Researcher: The target is a dUTP diphosphatase from Pseudomonadota, and the binder is a nanobody modelled against a patch of its helices and loops.

Target sequence: MLQLQDGINNRINGDWRRAGNPWYRAIWTECSELMDHIGWKWWKRQEPDMPQVHLELVDILHFGLSELLQLHGSAVAATTYAIAAYEEYAATTPIVTDVATRLSLIEAFAAETLSNRSFDLHTFANLAVAFELGEASLFEKYVGKNVLNTFRQDHGYKDGTYQKIWGGREDNEWLSEIASSIPKCASTFSVELYRQLTEKYQEVSVGR

Starting nanobody: EVQLVESGGGLVQAGGSLRLSCVASGIDSGFKHAAWYRQPPGNERDWVATIPDYGTTYADSVKGRFTVSRDNAKNTLYLQMNSLEPEDTATYYCWDKYNNIWGQGTLVTVSS

How do they meet?

Modeller: Every verdict on binding here, like every structure, is computed rather than measured. Numbering runs sequentially along each chain, without an antibody scheme. The nanobody's framework gathers around target Trp16, CDR2 covers target Leu71, His72 and Tyr81, and CDR1 and CDR3 reach the target's Asn116 to Ser118 stretch. Each mutant is made from and compared with the template, the best design so far.

Researcher: What does P52A/W95Y do?

Modeller: It ranks far lower than the start. In the template, CDR2 Pro52 rests on target His72 and Tyr81, and CDR3 Trp95 on target Ala19 and Leu71. The mutant has no reliable placement, so contacts cannot explain the drop.

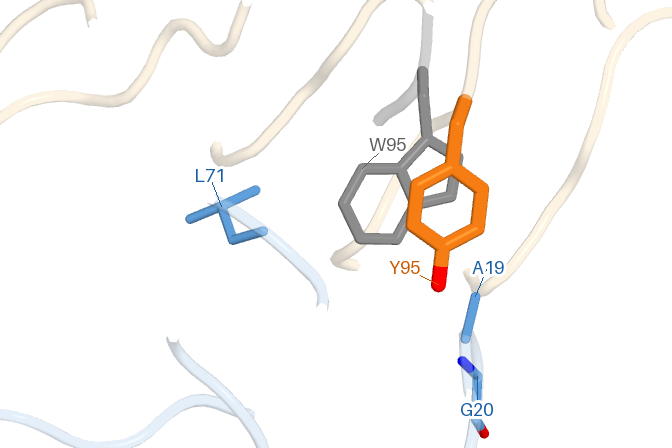
W95Y near target Ala19, Gly20 and Leu71, with the old side chain gray, the new one orange and target residues blue. Throughout, dashed lines are the polar contacts of just the one model drawn; a bond that most other predictions lack is treated as absent in the text.

Researcher: And H33I/W95Y?

Modeller: That scores above the start and becomes the template. In CDR1, Ile33 keeps histidine's packing against target Leu71 but loses its hydrogen bond to target Ser118. Tyr95 leaves Leu71 and hydrogen-bonds to the target backbone at Ala19 and Gly20. A hydroxyl plausibly suits that exposed backbone, though neither substitution is isolated.

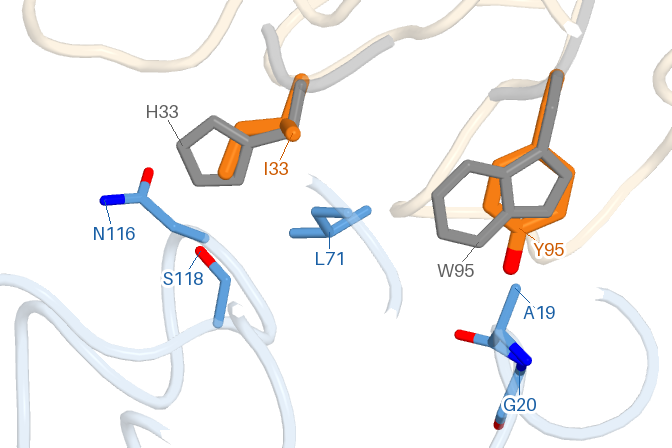
W95Y and H33I with target Ala19, Gly20, Leu71 and Ser118.

Researcher: How does T50W/N100T fare?

Modeller: It ranks lower. CDR2 Trp50 still lies against target Leu71 and His72 but lacks threonine's hydrogen bond to the Leu71 backbone, while CDR3 Thr100 settles against target Gly20. Binder Tyr54 loses its packing with target Tyr81 and Ala85, so the bulky indole may displace CDR2.

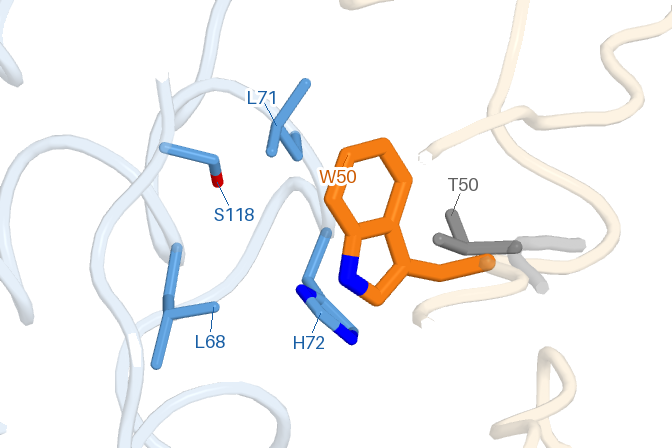
T50W beside target Leu68, Leu71 and His72.

Researcher: What about G55D/Y95F?

Modeller: It scores below the template. CDR2 position 55 only grazes target Tyr81 either way. Phe95 meets target Gln70 but, lacking the hydroxyl, gives up the bonds to target Ala19 and Gly20. That is a likely cost, although replacing a flexible glycine could also matter.

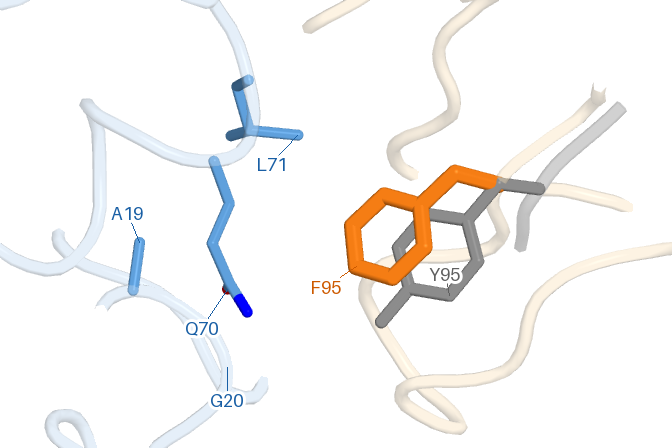
Y95F among target Ala19, Gly20 and Gln70.

Researcher: Where does K32N/T57R rank?

Modeller: Far lower. The template's Lys32, in CDR1, bonds to the backbone of target Ser115, and its Thr57, in CDR2, bonds to target His72 and touches Tyr81. The mutant has no dependable pose. Asparagine may be too short, or arginine too large.

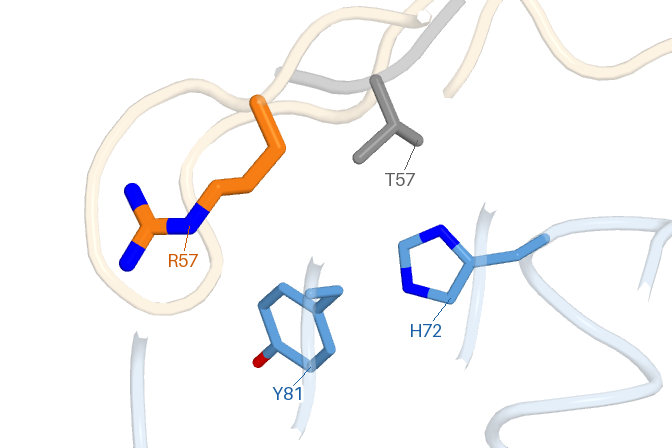
T57R with target His72 and Tyr81.

Researcher: What happens with S29P/D53L?

Modeller: It ranks higher, and both substitutions carry forward. CDR1 position 29 makes no lasting contact before or after. In CDR2, Asp53 only brushes target Asn116, whereas Leu53 packs against target Ser118. The starting design places Asp53 near target Asp120, so removing a repulsive charge may help, as might proline stiffening CDR1.

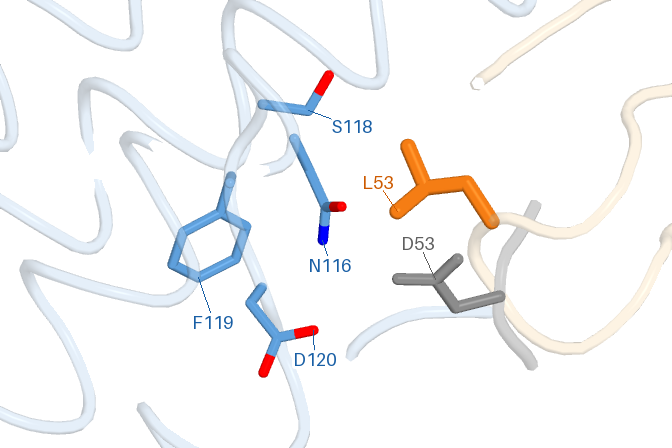
D53L near target Asn116, Ser118 and Asp120.

Researcher: And I33K/Y95W?

Modeller: This mutant scores far below the template and cannot be placed with confidence. In the template, Ile33 touches target Asn116, and Tyr95 bonds to the backbone of target Gly20. Since the starting design accommodates Trp95, a partly buried charge at 33 is a reasonable but unproven suspect.

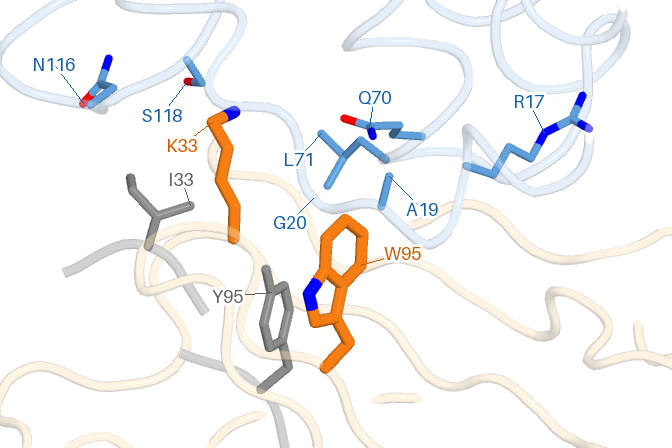
Y95W and I33K with target Ala19, Gly20, Leu71 and Asn116.

Researcher: How about Y54W/Y98G?

Modeller: It ranks lower. Tyr54 packs against target Leu68 and Tyr81; the larger Trp54 keeps a backbone bond to Tyr81 but shifts onto target Ala85, Glu88 and Tyr89. In CDR3, Gly98 retains its backbone bond to target Arg117 but has no ring to cover Asn116 and Arg117. Either change in packing could be responsible.

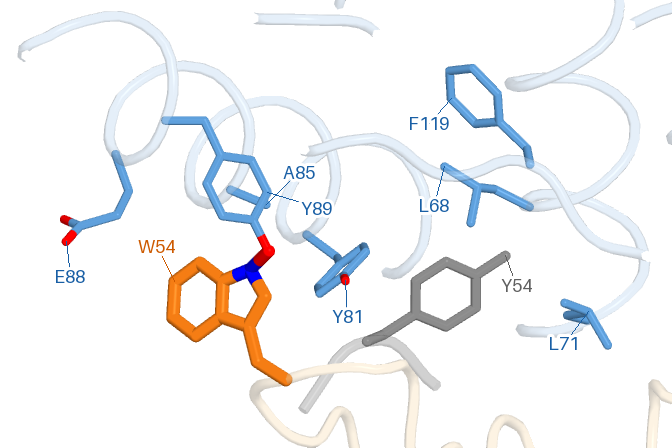
Y54W among target Leu68, Tyr81, Ala85, Glu88 and Tyr89.

Researcher: What comes of Y54K/N100W?

Modeller: It scores far below the template, with no trustworthy pose. Lys54 removes the ring lying against target Leu68 and Tyr81, and Trp100 adds bulk where asparagine just skims target Gly20. Their effects cannot be separated.

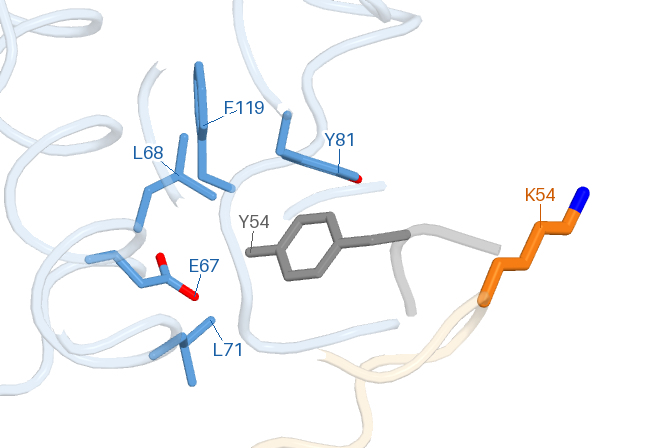
Y54K near target Leu68, Leu71 and Tyr81.

Researcher: And L53P/T57D?

Modeller: That ranks far lower. Pro53 loses leucine's contact with target Ser118, and Asp57 trades threonine's packing against target Tyr81 for a hydrogen bond to target His72. Binder Lys97 also loses its salt bridge to target Glu67, suggesting a disturbance that spreads beyond CDR2.

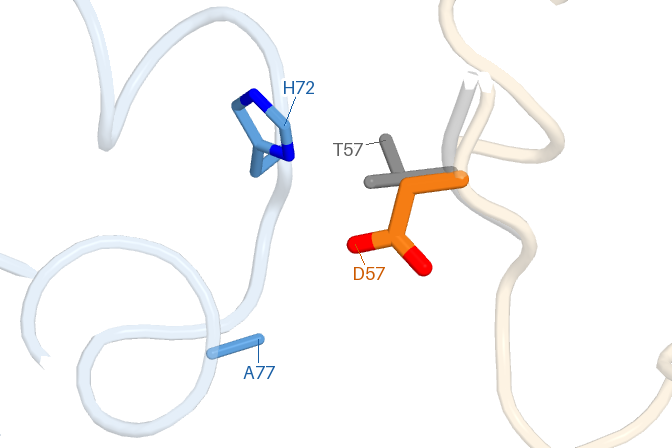
T57D with target His72 and Ala77, the old binder laid onto the new pose.

Researcher: What does D28T/K97S give?

Modeller: A far lower rank. CDR1 position 28 has no stable contact in either form. CDR3 Lys97 lies along target Leu71, pairs with Glu67 and bonds to Ser118. With Ser97 the nanobody sits differently, that residue's backbone bonding to target Asn126. Serine has neither lysine's reach nor its charge, which probably help fix the orientation.

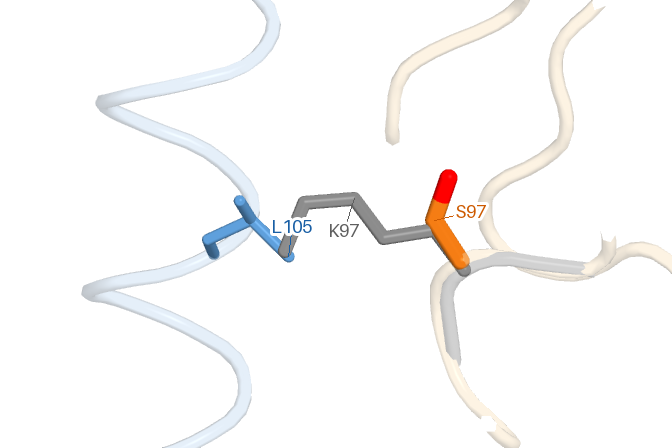
K97S near target Leu105, the old binder laid onto the new pose.

Researcher: How does P52A/N99Y compare?

Modeller: It scores above the template and replaces it. Pro52 has no persistent contact at this stage, while Ala52 packs against target Tyr81. CDR3 Asn99 grazes target Arg117, and Tyr99 finds no steady partner. Binder Lys32 regains target Asn116, and binder Ile33 regains target Leu71, perhaps because the loops resettle. P52A also appears in the first mutant, so its effect seems to depend on the surrounding sequence, unless Tyr99 supplies the gain indirectly.

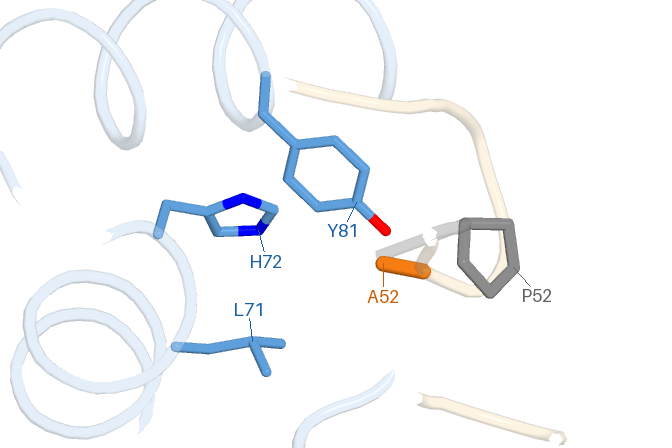
P52A with target Leu71, His72 and Tyr81, the old binder laid onto the new pose.

Researcher: What about K32M/Y54R?

Modeller: It ranks far lower, and no convincing pose emerges. Methionine's side chain cannot replace Lys32's hydrogen bonds to target Ser115 and Asn116. Tyr54 in this template nestles among target Tyr81, Ala85, Asp120 and His122, bonding to Asp120. Arginine might complement that acid in charge yet fit the space poorly.

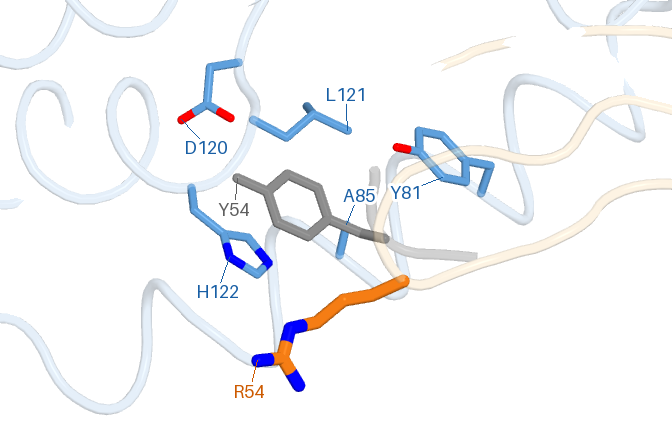
Y54R among target Tyr81, Ala85, Asp120 and His122, the mutant laid onto the template's pose.

Researcher: And K97Y/Y98R?

Modeller: It scores below the template. The nanobody adopts another pose, with Tyr97 against target Val96, Thr101 and Leu105 instead of Glu67 and Leu71. Arg98 keeps none of tyrosine's hold on target Asn116 and Arg117. Losing the salt bridge may again let the binder move.

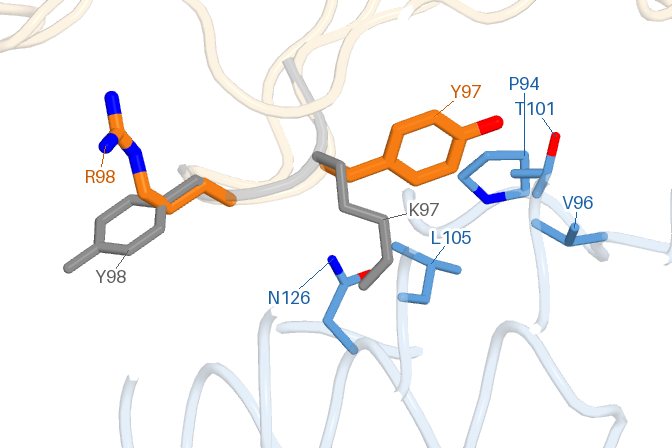
K97Y and Y98R near target Val96, Thr101 and Leu105, the old binder laid onto the new pose.

Researcher: Where does L53F/T57P land?

Modeller: About level with the template, which stays. Phe53 touches target Asn116 as leucine does. Pro57 keeps packing against target His72 but loses threonine's hydrogen bond there and its contacts with target Ala77 and Tyr81. New packing of binder Trp47 and Tyr54 against target Leu71 may compensate.

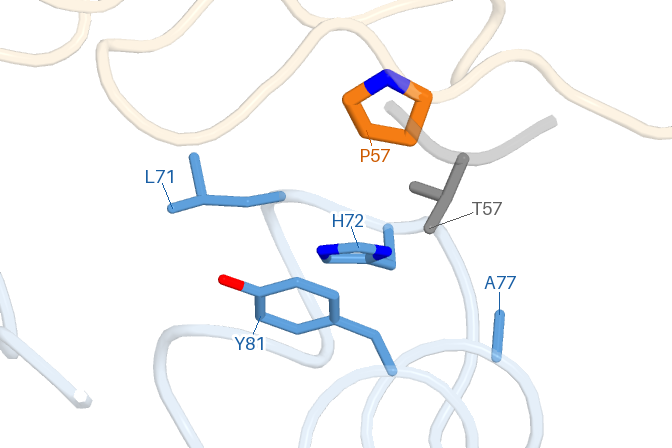
T57P beside target His72, Ala77 and Tyr81.

Researcher: What happens with A52I/Y54F?

Modeller: The mutant ranks far lower. Ile52 still meets target Tyr81, but Phe54 loses all of tyrosine's steady contacts, including the hydrogen bond to target Asp120. The hydroxyl may hold the ring in place, or the branched isoleucine may push the loop away.

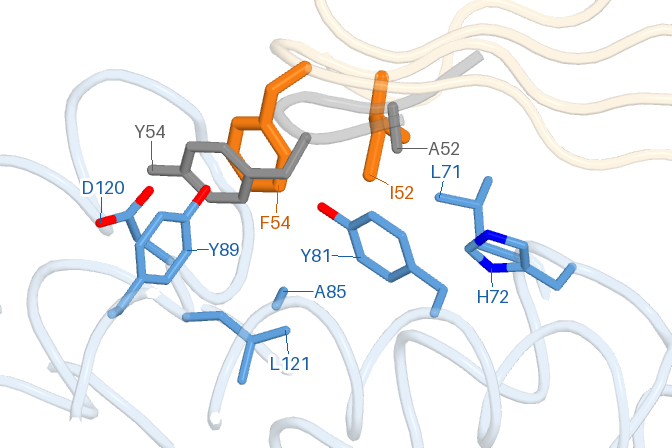
Y54F and A52I with target Tyr81, Ala85 and Asp120.

Researcher: How about Y98R/N100H?

Modeller: It scores below the template. Arg98 keeps the contact with target Asn116 and the backbone bond to Arg117, but not tyrosine's packing against Arg117. It bonds to the backbone of target Ser115, while binder Lys32 loses that bond. His100 sits more firmly on target Gly20 than asparagine does. An extra positive charge near target Arg117 may be unwelcome.

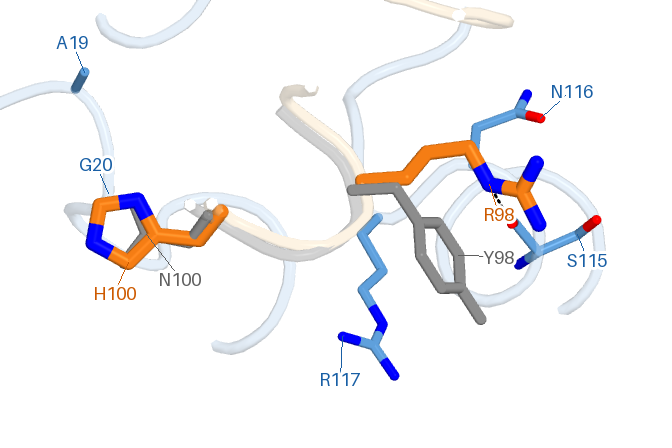
Y98R and N100H with target Gly20, Ser115, Asn116 and Arg117.

Researcher: And L53V/K97F?

Modeller: That ranks lower. The pose changes, and Val53 lacks leucine's contact with target Asn116. Phe97, unable to pair with target Glu67, lies on target Val96, Thr101 and Leu105. Every replacement of Lys97 comes with a different pose, which supports an anchoring role.

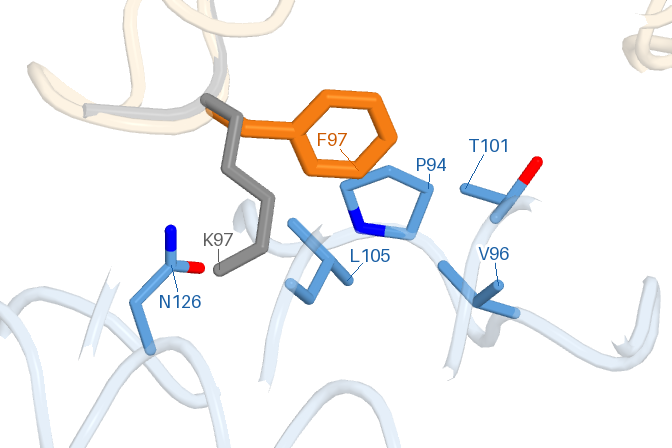
K97F near target Val96, Thr101 and Leu105, the old binder laid onto the new pose.

Researcher: Which design is best overall?

Modeller: The one carrying S29P/H33I/P52A/D53L/W95Y/N99Y. It ranks far higher than the start, and its predicted interface is confident.

Final nanobody: EVQLVESGGGLVQAGGSLRLSCVASGIDPGFKIAAWYRQPPGNERDWVATIALYGTTYADSVKGRFTVSRDNAKNTLYLQMNSLEPEDTATYYCYDKYYNIWGQGTLVTVSS

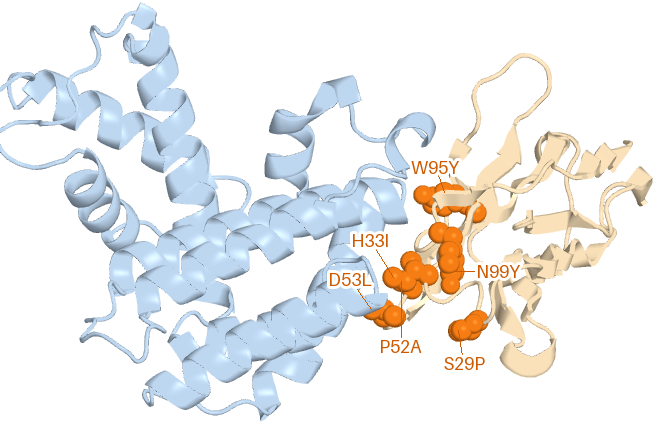
The final complex, with the target pale blue, the binder pale orange and side chains that differ from the start as orange spheres.

Researcher: What does this target want from a binder?

Modeller: The predictions favor a long, positive lysine at 97 for target Glu67, and Lys32 for hydrogen bonds to target Ser115 and Asn116. They favor tyrosines that both pack and bond: Tyr54 between target Tyr81 and Asp120, Tyr95 at target Ala19, and Tyr98 over target Asn116 and Arg117. Compact Ile33, Thr50, Ala52 and Thr57 suit the target's Leu71, His72 and Tyr81 surface, while binder position 53 takes a nonpolar leucine or phenylalanine. Framework Tyr37, Glu44, Arg45 and Trp102 surround target Trp16, though no mutant varies them.

The lower-ranking mutants suggest avoiding bulk at binder position 50, charge at 33, 54 or 57, and the loss of Lys97 or those tyrosines. Because the substitutions come in pairs, each single-position preference remains an inference about predicted binding.